Student: The target is the FeoA family protein from Pseudoscardovia radai: MTVADAPLGRDMQVAAIDLDGRHAFRLAEIGIRTGMRVRVIQKGNFGGRVVAMGSQRIAVDGATARAIVLREPPLDDGAEHDGATGRREAGQDA

The starting nanobody, numbered sequentially, is: DVQLVESGGGLVQPGGSLRLSCAASESSFYLLAMAWYRQGPGEQRELVAVIFLFDSTEYADSVKGRFTISRDNAKNMVYLLMSNLRPEDTAVYYCNRENDDPWGQGTQVTVSS

Computed backbone of the complex, before any changes:
Amino acid sequence: MTVADAPLGRDMQVAAIDLDGRHAFRLAEIGIRTGMRVRVIQKGNFGGRVVAMGSQRIAVDGATARAIVLREPPLDDGAEHDGATGRREAGQDA
Amino acid sequence: DVQLVESGGGLVQPGGSLRLSCAASESSFYLLAMAWYRQGPGEQRELVAVIFLFDSTEYADSVKGRFTISRDNAKNMVYLLMSNLRPEDTAVYYCNRENDDPWGQGTQVTVSS
């Protein structure tokens, strides 16, 4: 599922950014990167979407919206995550 | 709250050019899409152009190749450069953030010989 087809108002997590490195870097500079919690709050024109991250509102075009892969956020609010599980983490579905 | 003020309209001859301006009151407006709309006499308001995060742009088919949307984030300004104007471009032009803000008064563009 992507930003382009996520249910409005649903808390989600960024699973991957399927864009070239320049675009992905610029998204990361504004806070859109793998692991971040986001919510799609509005549909925009030309297939665009408005994404909320905390108090920020960010409008992305339709191509960018289709490239931001989302997943249900993990149930880890009380769980510990040790960094020891290392090398097999690819990041794209975590 | 963001306030958006349109300006730069006027009377021009067919084939002429005009640049519209939209002033925003907030410095963070760059994170949102900005759009130009227009409404002719007795017509529904229609989308004309959009500029998104990182300055990607989209245009209505009726204005592609003639109109250019741009912005200056340091000045909180959005522009619409209109070239090769035609009588059917006559309308009140509005800028707005995509999808939610109240409409301003707009700026009248009249293309007449």

Tutor: Every structure and outcome here comes from computation, not measurement.

Student: Give a verdict on the binder substitutions F52N and F54Y: tighter, looser, or the same binding?

Tutor: Looser, by prediction. In CDR2, F52 lies against the target's V60 and D61, and F54 against its R26 and L27. The mutant cannot be placed reliably. More polar side chains may suit these partly hydrophobic patches less well. The starting design remains the incumbent.

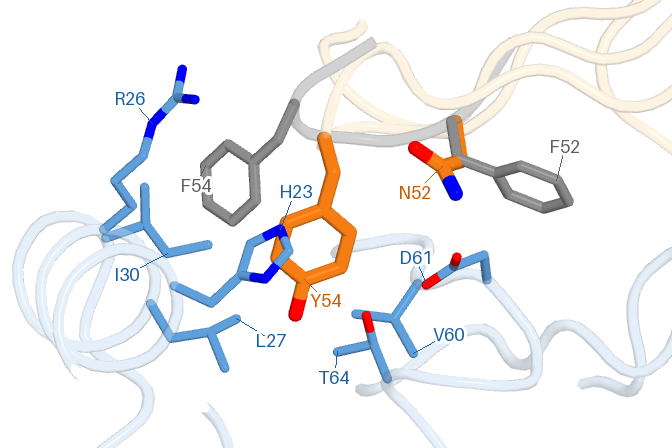
F52N and F54Y overlaid on the earlier pose near target R26, L27, V60 and D61, with old side chains gray, new ones orange and target residues blue. Each close-up shows one of several predicted models, with close polar atoms joined by dashes; some don't hold up in repeat predictions, and the text doesn't count them.

Student: Do L31A and L53E hurt binding?

Tutor: Yes, they hurt predicted binding, and both are dropped. The two leucines touch target I30, and L31 also forms a backbone hydrogen bond with target A59. The mutant's placement is uncertain, but shrinking one leucine and charging the other plausibly spoils the hydrophobic cover over I30.

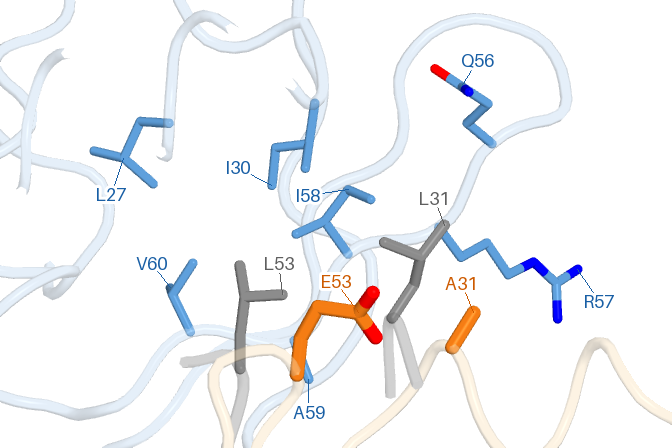
L31A and L53E near target I30 and A59.

Student: Any binding penalty from Y30L, L32I and L53T?

Tutor: None predicted, and no bonus either, so the incumbent stays. Binder position 30 makes no lasting contact either way, and I32 keeps the contact with target R57. T53 leaves target I30 for I58 and hydrogen-bonds to the A59 backbone, while binder F54 takes up I30, perhaps compensating.

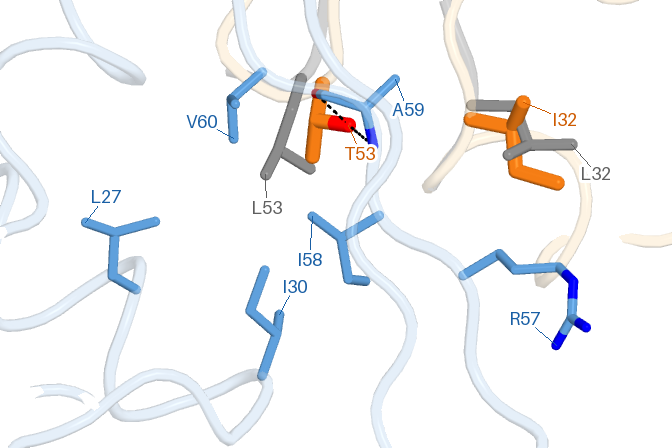
L53T and L32I near target I30, R57, I58 and A59.

Student: What is the verdict on F52A, L53I and E98Y?

Tutor: Looser in the model, so none is kept. E98, in CDR3, hydrogen-bonds to the side chain and backbone of target N45. Replacing it while removing the F52 ring disturbs separate parts of the interface, and without a dependable pose the blame stays shared among all three substitutions.

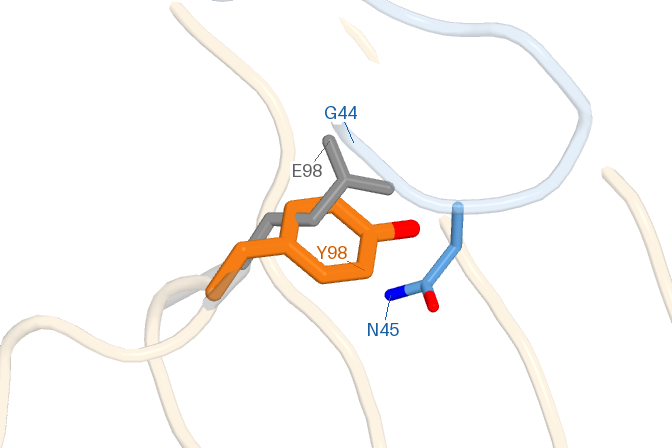
E98Y overlaid on the earlier pose beside target G44 and N45.

Student: Does D100E hurt binding?

Tutor: No, it is predicted to help, and this mutant becomes the incumbent. D100 only grazes target Q42, and E100 has no consistent partner. Elsewhere, binder L53 gains a backbone hydrogen bond with target A59, and binder S56 settles against target D61, so the benefit may be indirect.

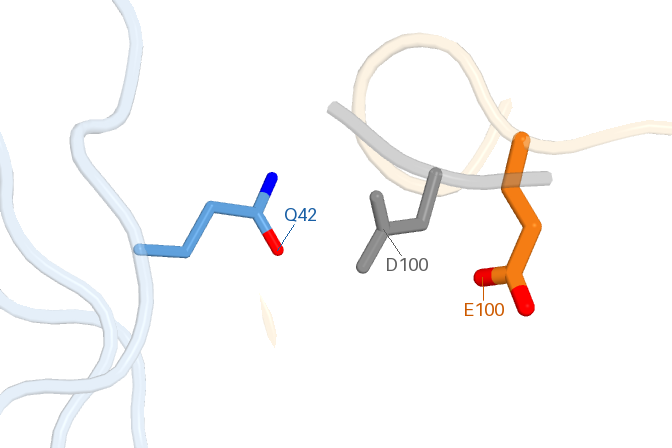
D100E near target Q42.

Student: Any penalty from L32T?

Tutor: Yes, a predicted penalty, so L32 stays. This CDR1 leucine only brushes target R57 and A59, yet with threonine no clear binding mode emerges. Such light contacts do not readily explain the loss.

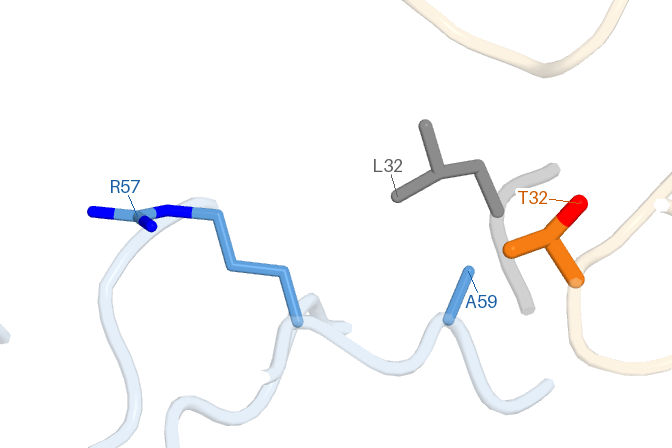
L32T near target R57 and A59.

Student: Tighter, looser, or the same with L32D and L53F?

Tutor: About the same, as modelled, and neither is kept. D32 just reaches target A59. F53 preserves the leucine's contacts with target I30, I58 and A59 and adds L27. The larger ring might offset a cost from the aspartate, but the two effects are not separated.

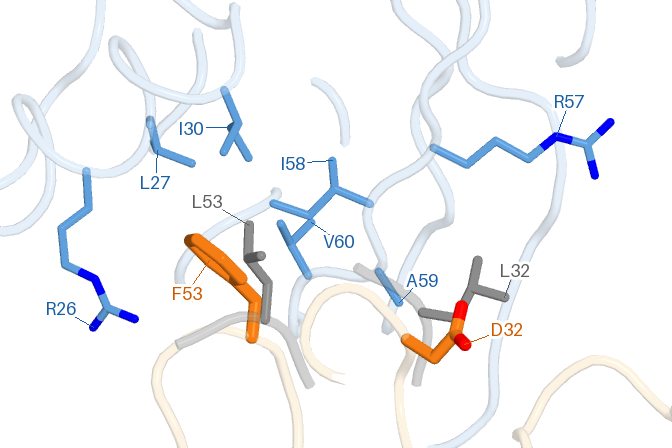
L53F and L32D near target L27, I30, I58 and A59.

Student: Do L32V, F52V and L53K hurt binding?

Tutor: Yes, predicted binding suffers badly, and the incumbent stands. The mutant removes the ring lying on target G48, V60 and D61 and puts a charge where leucine meets target I30 and I58. Either could be costly, though no trustworthy structure shows what happens.

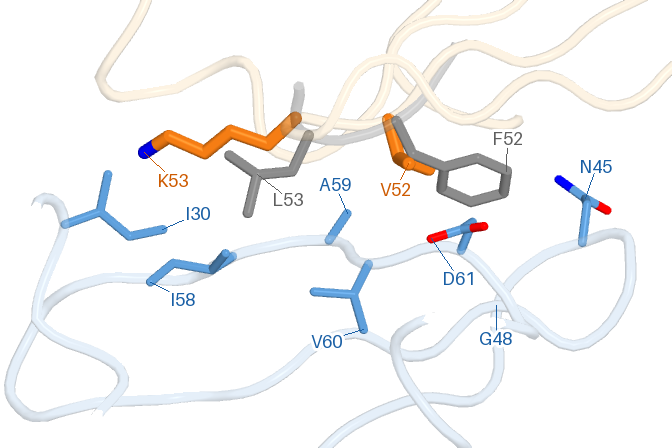
F52V and L53K overlaid on the earlier pose near target I30, I58, V60 and D61.

Student: Any penalty from V50L and F52Y?

Tutor: None; the prediction is a bonus, and both join the incumbent. L50 touches target F46 as valine does. Y52 keeps the ring's contacts with target G48, V60 and D61 and adds A59. Fuller packing may outweigh two lost hydrogen bonds, from binder L53 to target A59 and binder E98 to target N45.

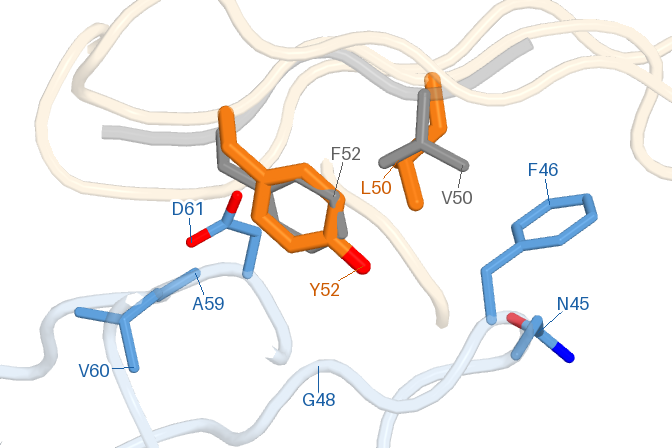
F52Y and V50L near target F46, G48, A59, V60 and D61.

Student: Your verdict on Y52L with F54L?

Tutor: Far looser, by prediction, so both rings stay. Y52 covers the target strand around V60, while F54 rests on target H23, R26 and L27. The mutant has no convincing placement. Leucine is hydrophobic too, which suggests that size or flatness matters at one or both positions.

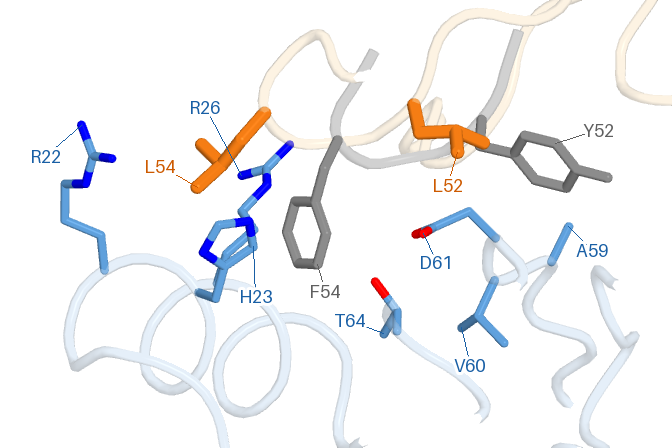
F54L and Y52L near target H23, R26, V60 and D61.

Student: Do D55G and D101E hurt binding?

Tutor: No, they help in the model, and both carry forward. Neither position contacts the target consistently, before or after. Binder F54 trades target H23 for I30, and binder E98 regains its hydrogen bond to N45, while binder L31 loses I30 and Y52 loses G48. Glycine might let CDR2 settle differently, but the cause is unclear.

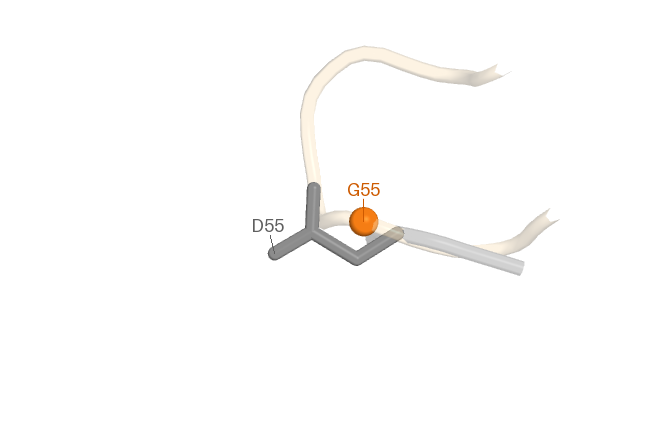
D55G, with no target residue near enough to draw.

Student: Any penalty from Y52F?

Tutor: Yes, a computed penalty, so tyrosine stays. Both rings touch target A59, V60 and D61. This single substitution indicates that the hydroxyl is useful, although the contacts do not reveal why.

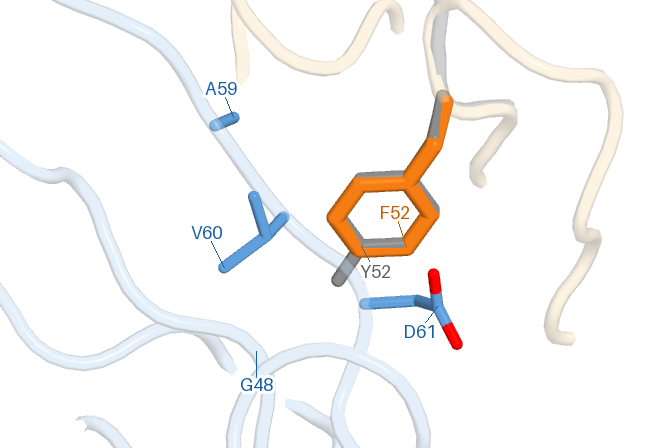
Y52F near target A59, V60 and D61.

Student: Give a verdict on E58K.

Tutor: Much looser, as predicted, and it is rejected. Both glutamate and lysine lie against target F46, so the contacts leave the loss unexplained. Charge reversal is the likely suspect, though no charged partner is evident.

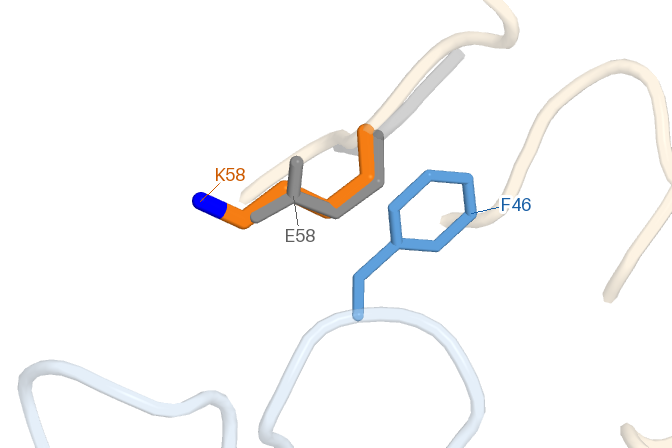
E58K beside target F46.

Student: Do L32N and N99S hurt binding?

Tutor: Yes, severely in the prediction, and both are discarded. L32 by now rests against target R57 and I58, whereas N32 holds no lasting contact. In CDR3, N99 hydrogen-bonds to target N45, whereas S99 merely skims Q42. The binder also shifts, and its F54 loses target I30. Either substitution could contribute.

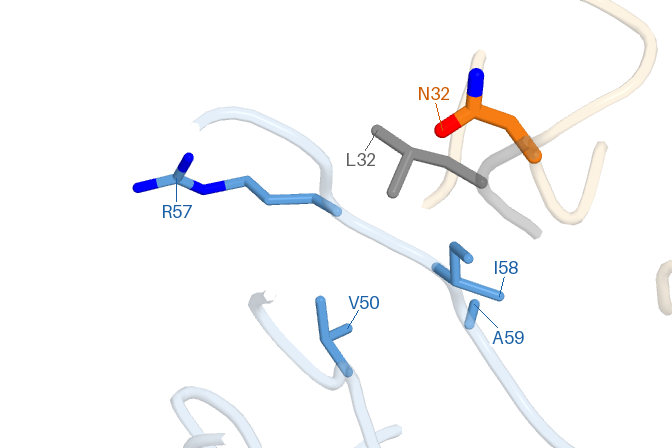
L32N near target V50, R57, I58 and A59.

Student: Any penalty from L32Y, Y52R and Y59D?

Tutor: Yes, a large predicted penalty, leaving the incumbent unchanged. Binder Y59 has only a glancing contact with target F46, but L32 and Y52 both sit on the target strand from R57 to V60. Extra bulk at one and a flexible cation at the other may fit poorly, though the mutant's pose is too uncertain to tell.

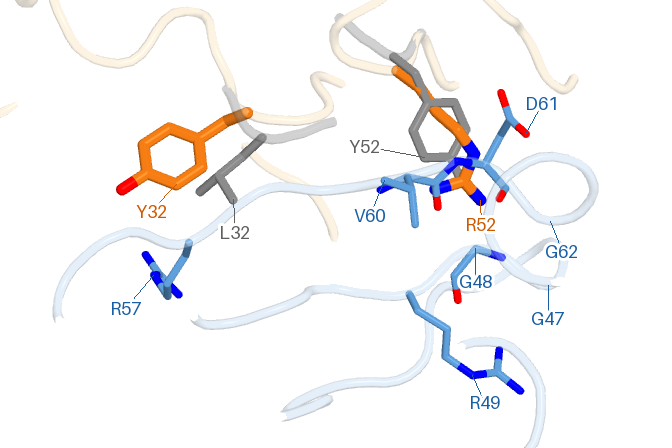
Y52R and L32Y overlaid on the earlier pose near target R57, V60 and D61.

Student: And L32N alone: tighter, looser, or the same?

Tutor: Far looser in the model, so it does harm even without N99S, and leucine stays. Close contact with target R57 and I58 gives way to faint contact with R57 and A59. Binder L31 and F54 change partners too. Leucine's shape may help seat these loops, but polarity alone is an incomplete explanation, since aspartate is tolerated alongside L53F in an earlier background.

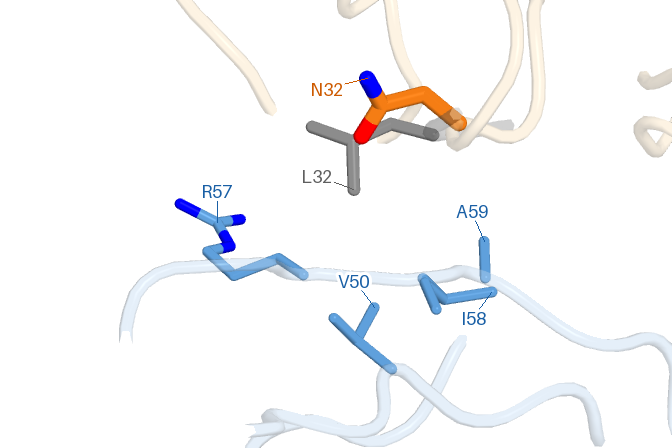
L32N beside target R57, I58 and A59.

Student: Do F29L, Y30F and E58D hurt binding?

Tutor: No, they improve predicted binding, and all three are kept. Binder positions 29 and 30 make no sustained target contact before or after. D58 retains the contact with target F46 and the negative charge on a shorter side chain. The contacts do not single out a cause.

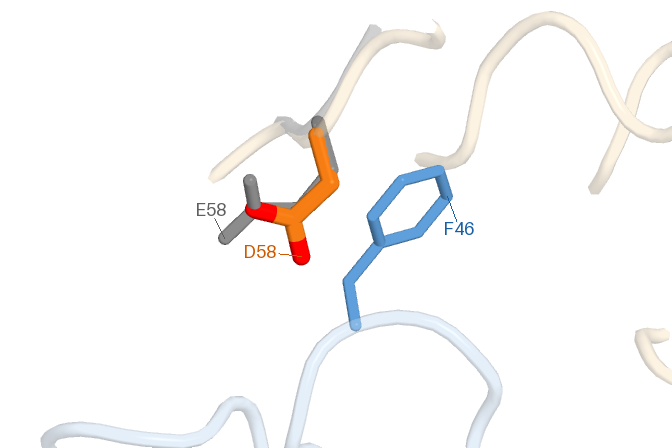
E58D beside target F46.

Student: Which design is best overall?

Tutor: This incumbent, with a confidently modelled interface and far better predicted binding than the start. It carries F29L, Y30F, V50L, F52Y, D55G, E58D, D100E and D101E: DVQLVESGGGLVQPGGSLRLSCAASESSLFLLAMAWYRQGPGEQRELVALIYLFGSTDYADSVKGRFTISRDNAKNMVYLLMSNLRPEDTAVYYCNRENEEPWGQGTQVTVSS

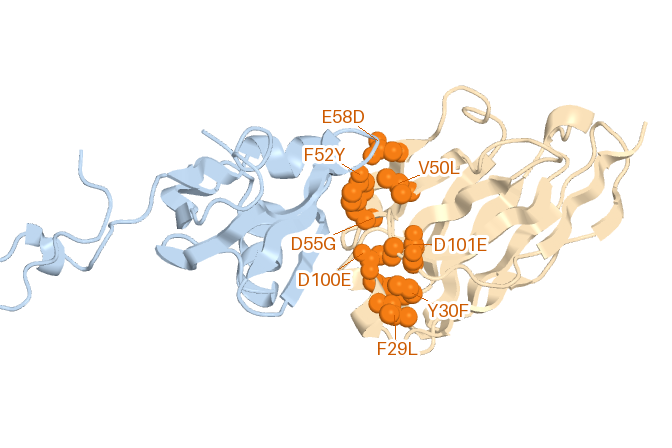
The final complex, with the target pale blue, the binder pale orange and side chains that differ from the start as orange spheres.

Student: So what does this target want from a binder?

Tutor: The predictions favor hydrophobic and aromatic cover over the target's Q56 to V60 strand and the nearby helix. Binder L31 pairs with the backbone of target A59, and binder L32 meets target V50, R57 and I58. Position 52 favors a ring, tyrosine above phenylalanine, over target A59 to D61. Binder L53 and F54 cover the helix at R26, L27 and I30, though position 53 also accepts threonine or phenylalanine in combination with other substitutions.

Around that core, binder L47, L50 and D58 surround target F46, with an acidic residue favored at 58. Polar side chains supply the rest: binder S56 hydrogen-bonds to target D61, binder E98 and N99 to target N45, and in the final model binder E100 forms a salt bridge with target R57.

The clearest things to avoid, by prediction, are asparagine or threonine at binder position 32 and lysine at 58. Every mutant that removes the ring at 52 or charges 53 also fares worse, though always with other substitutions present.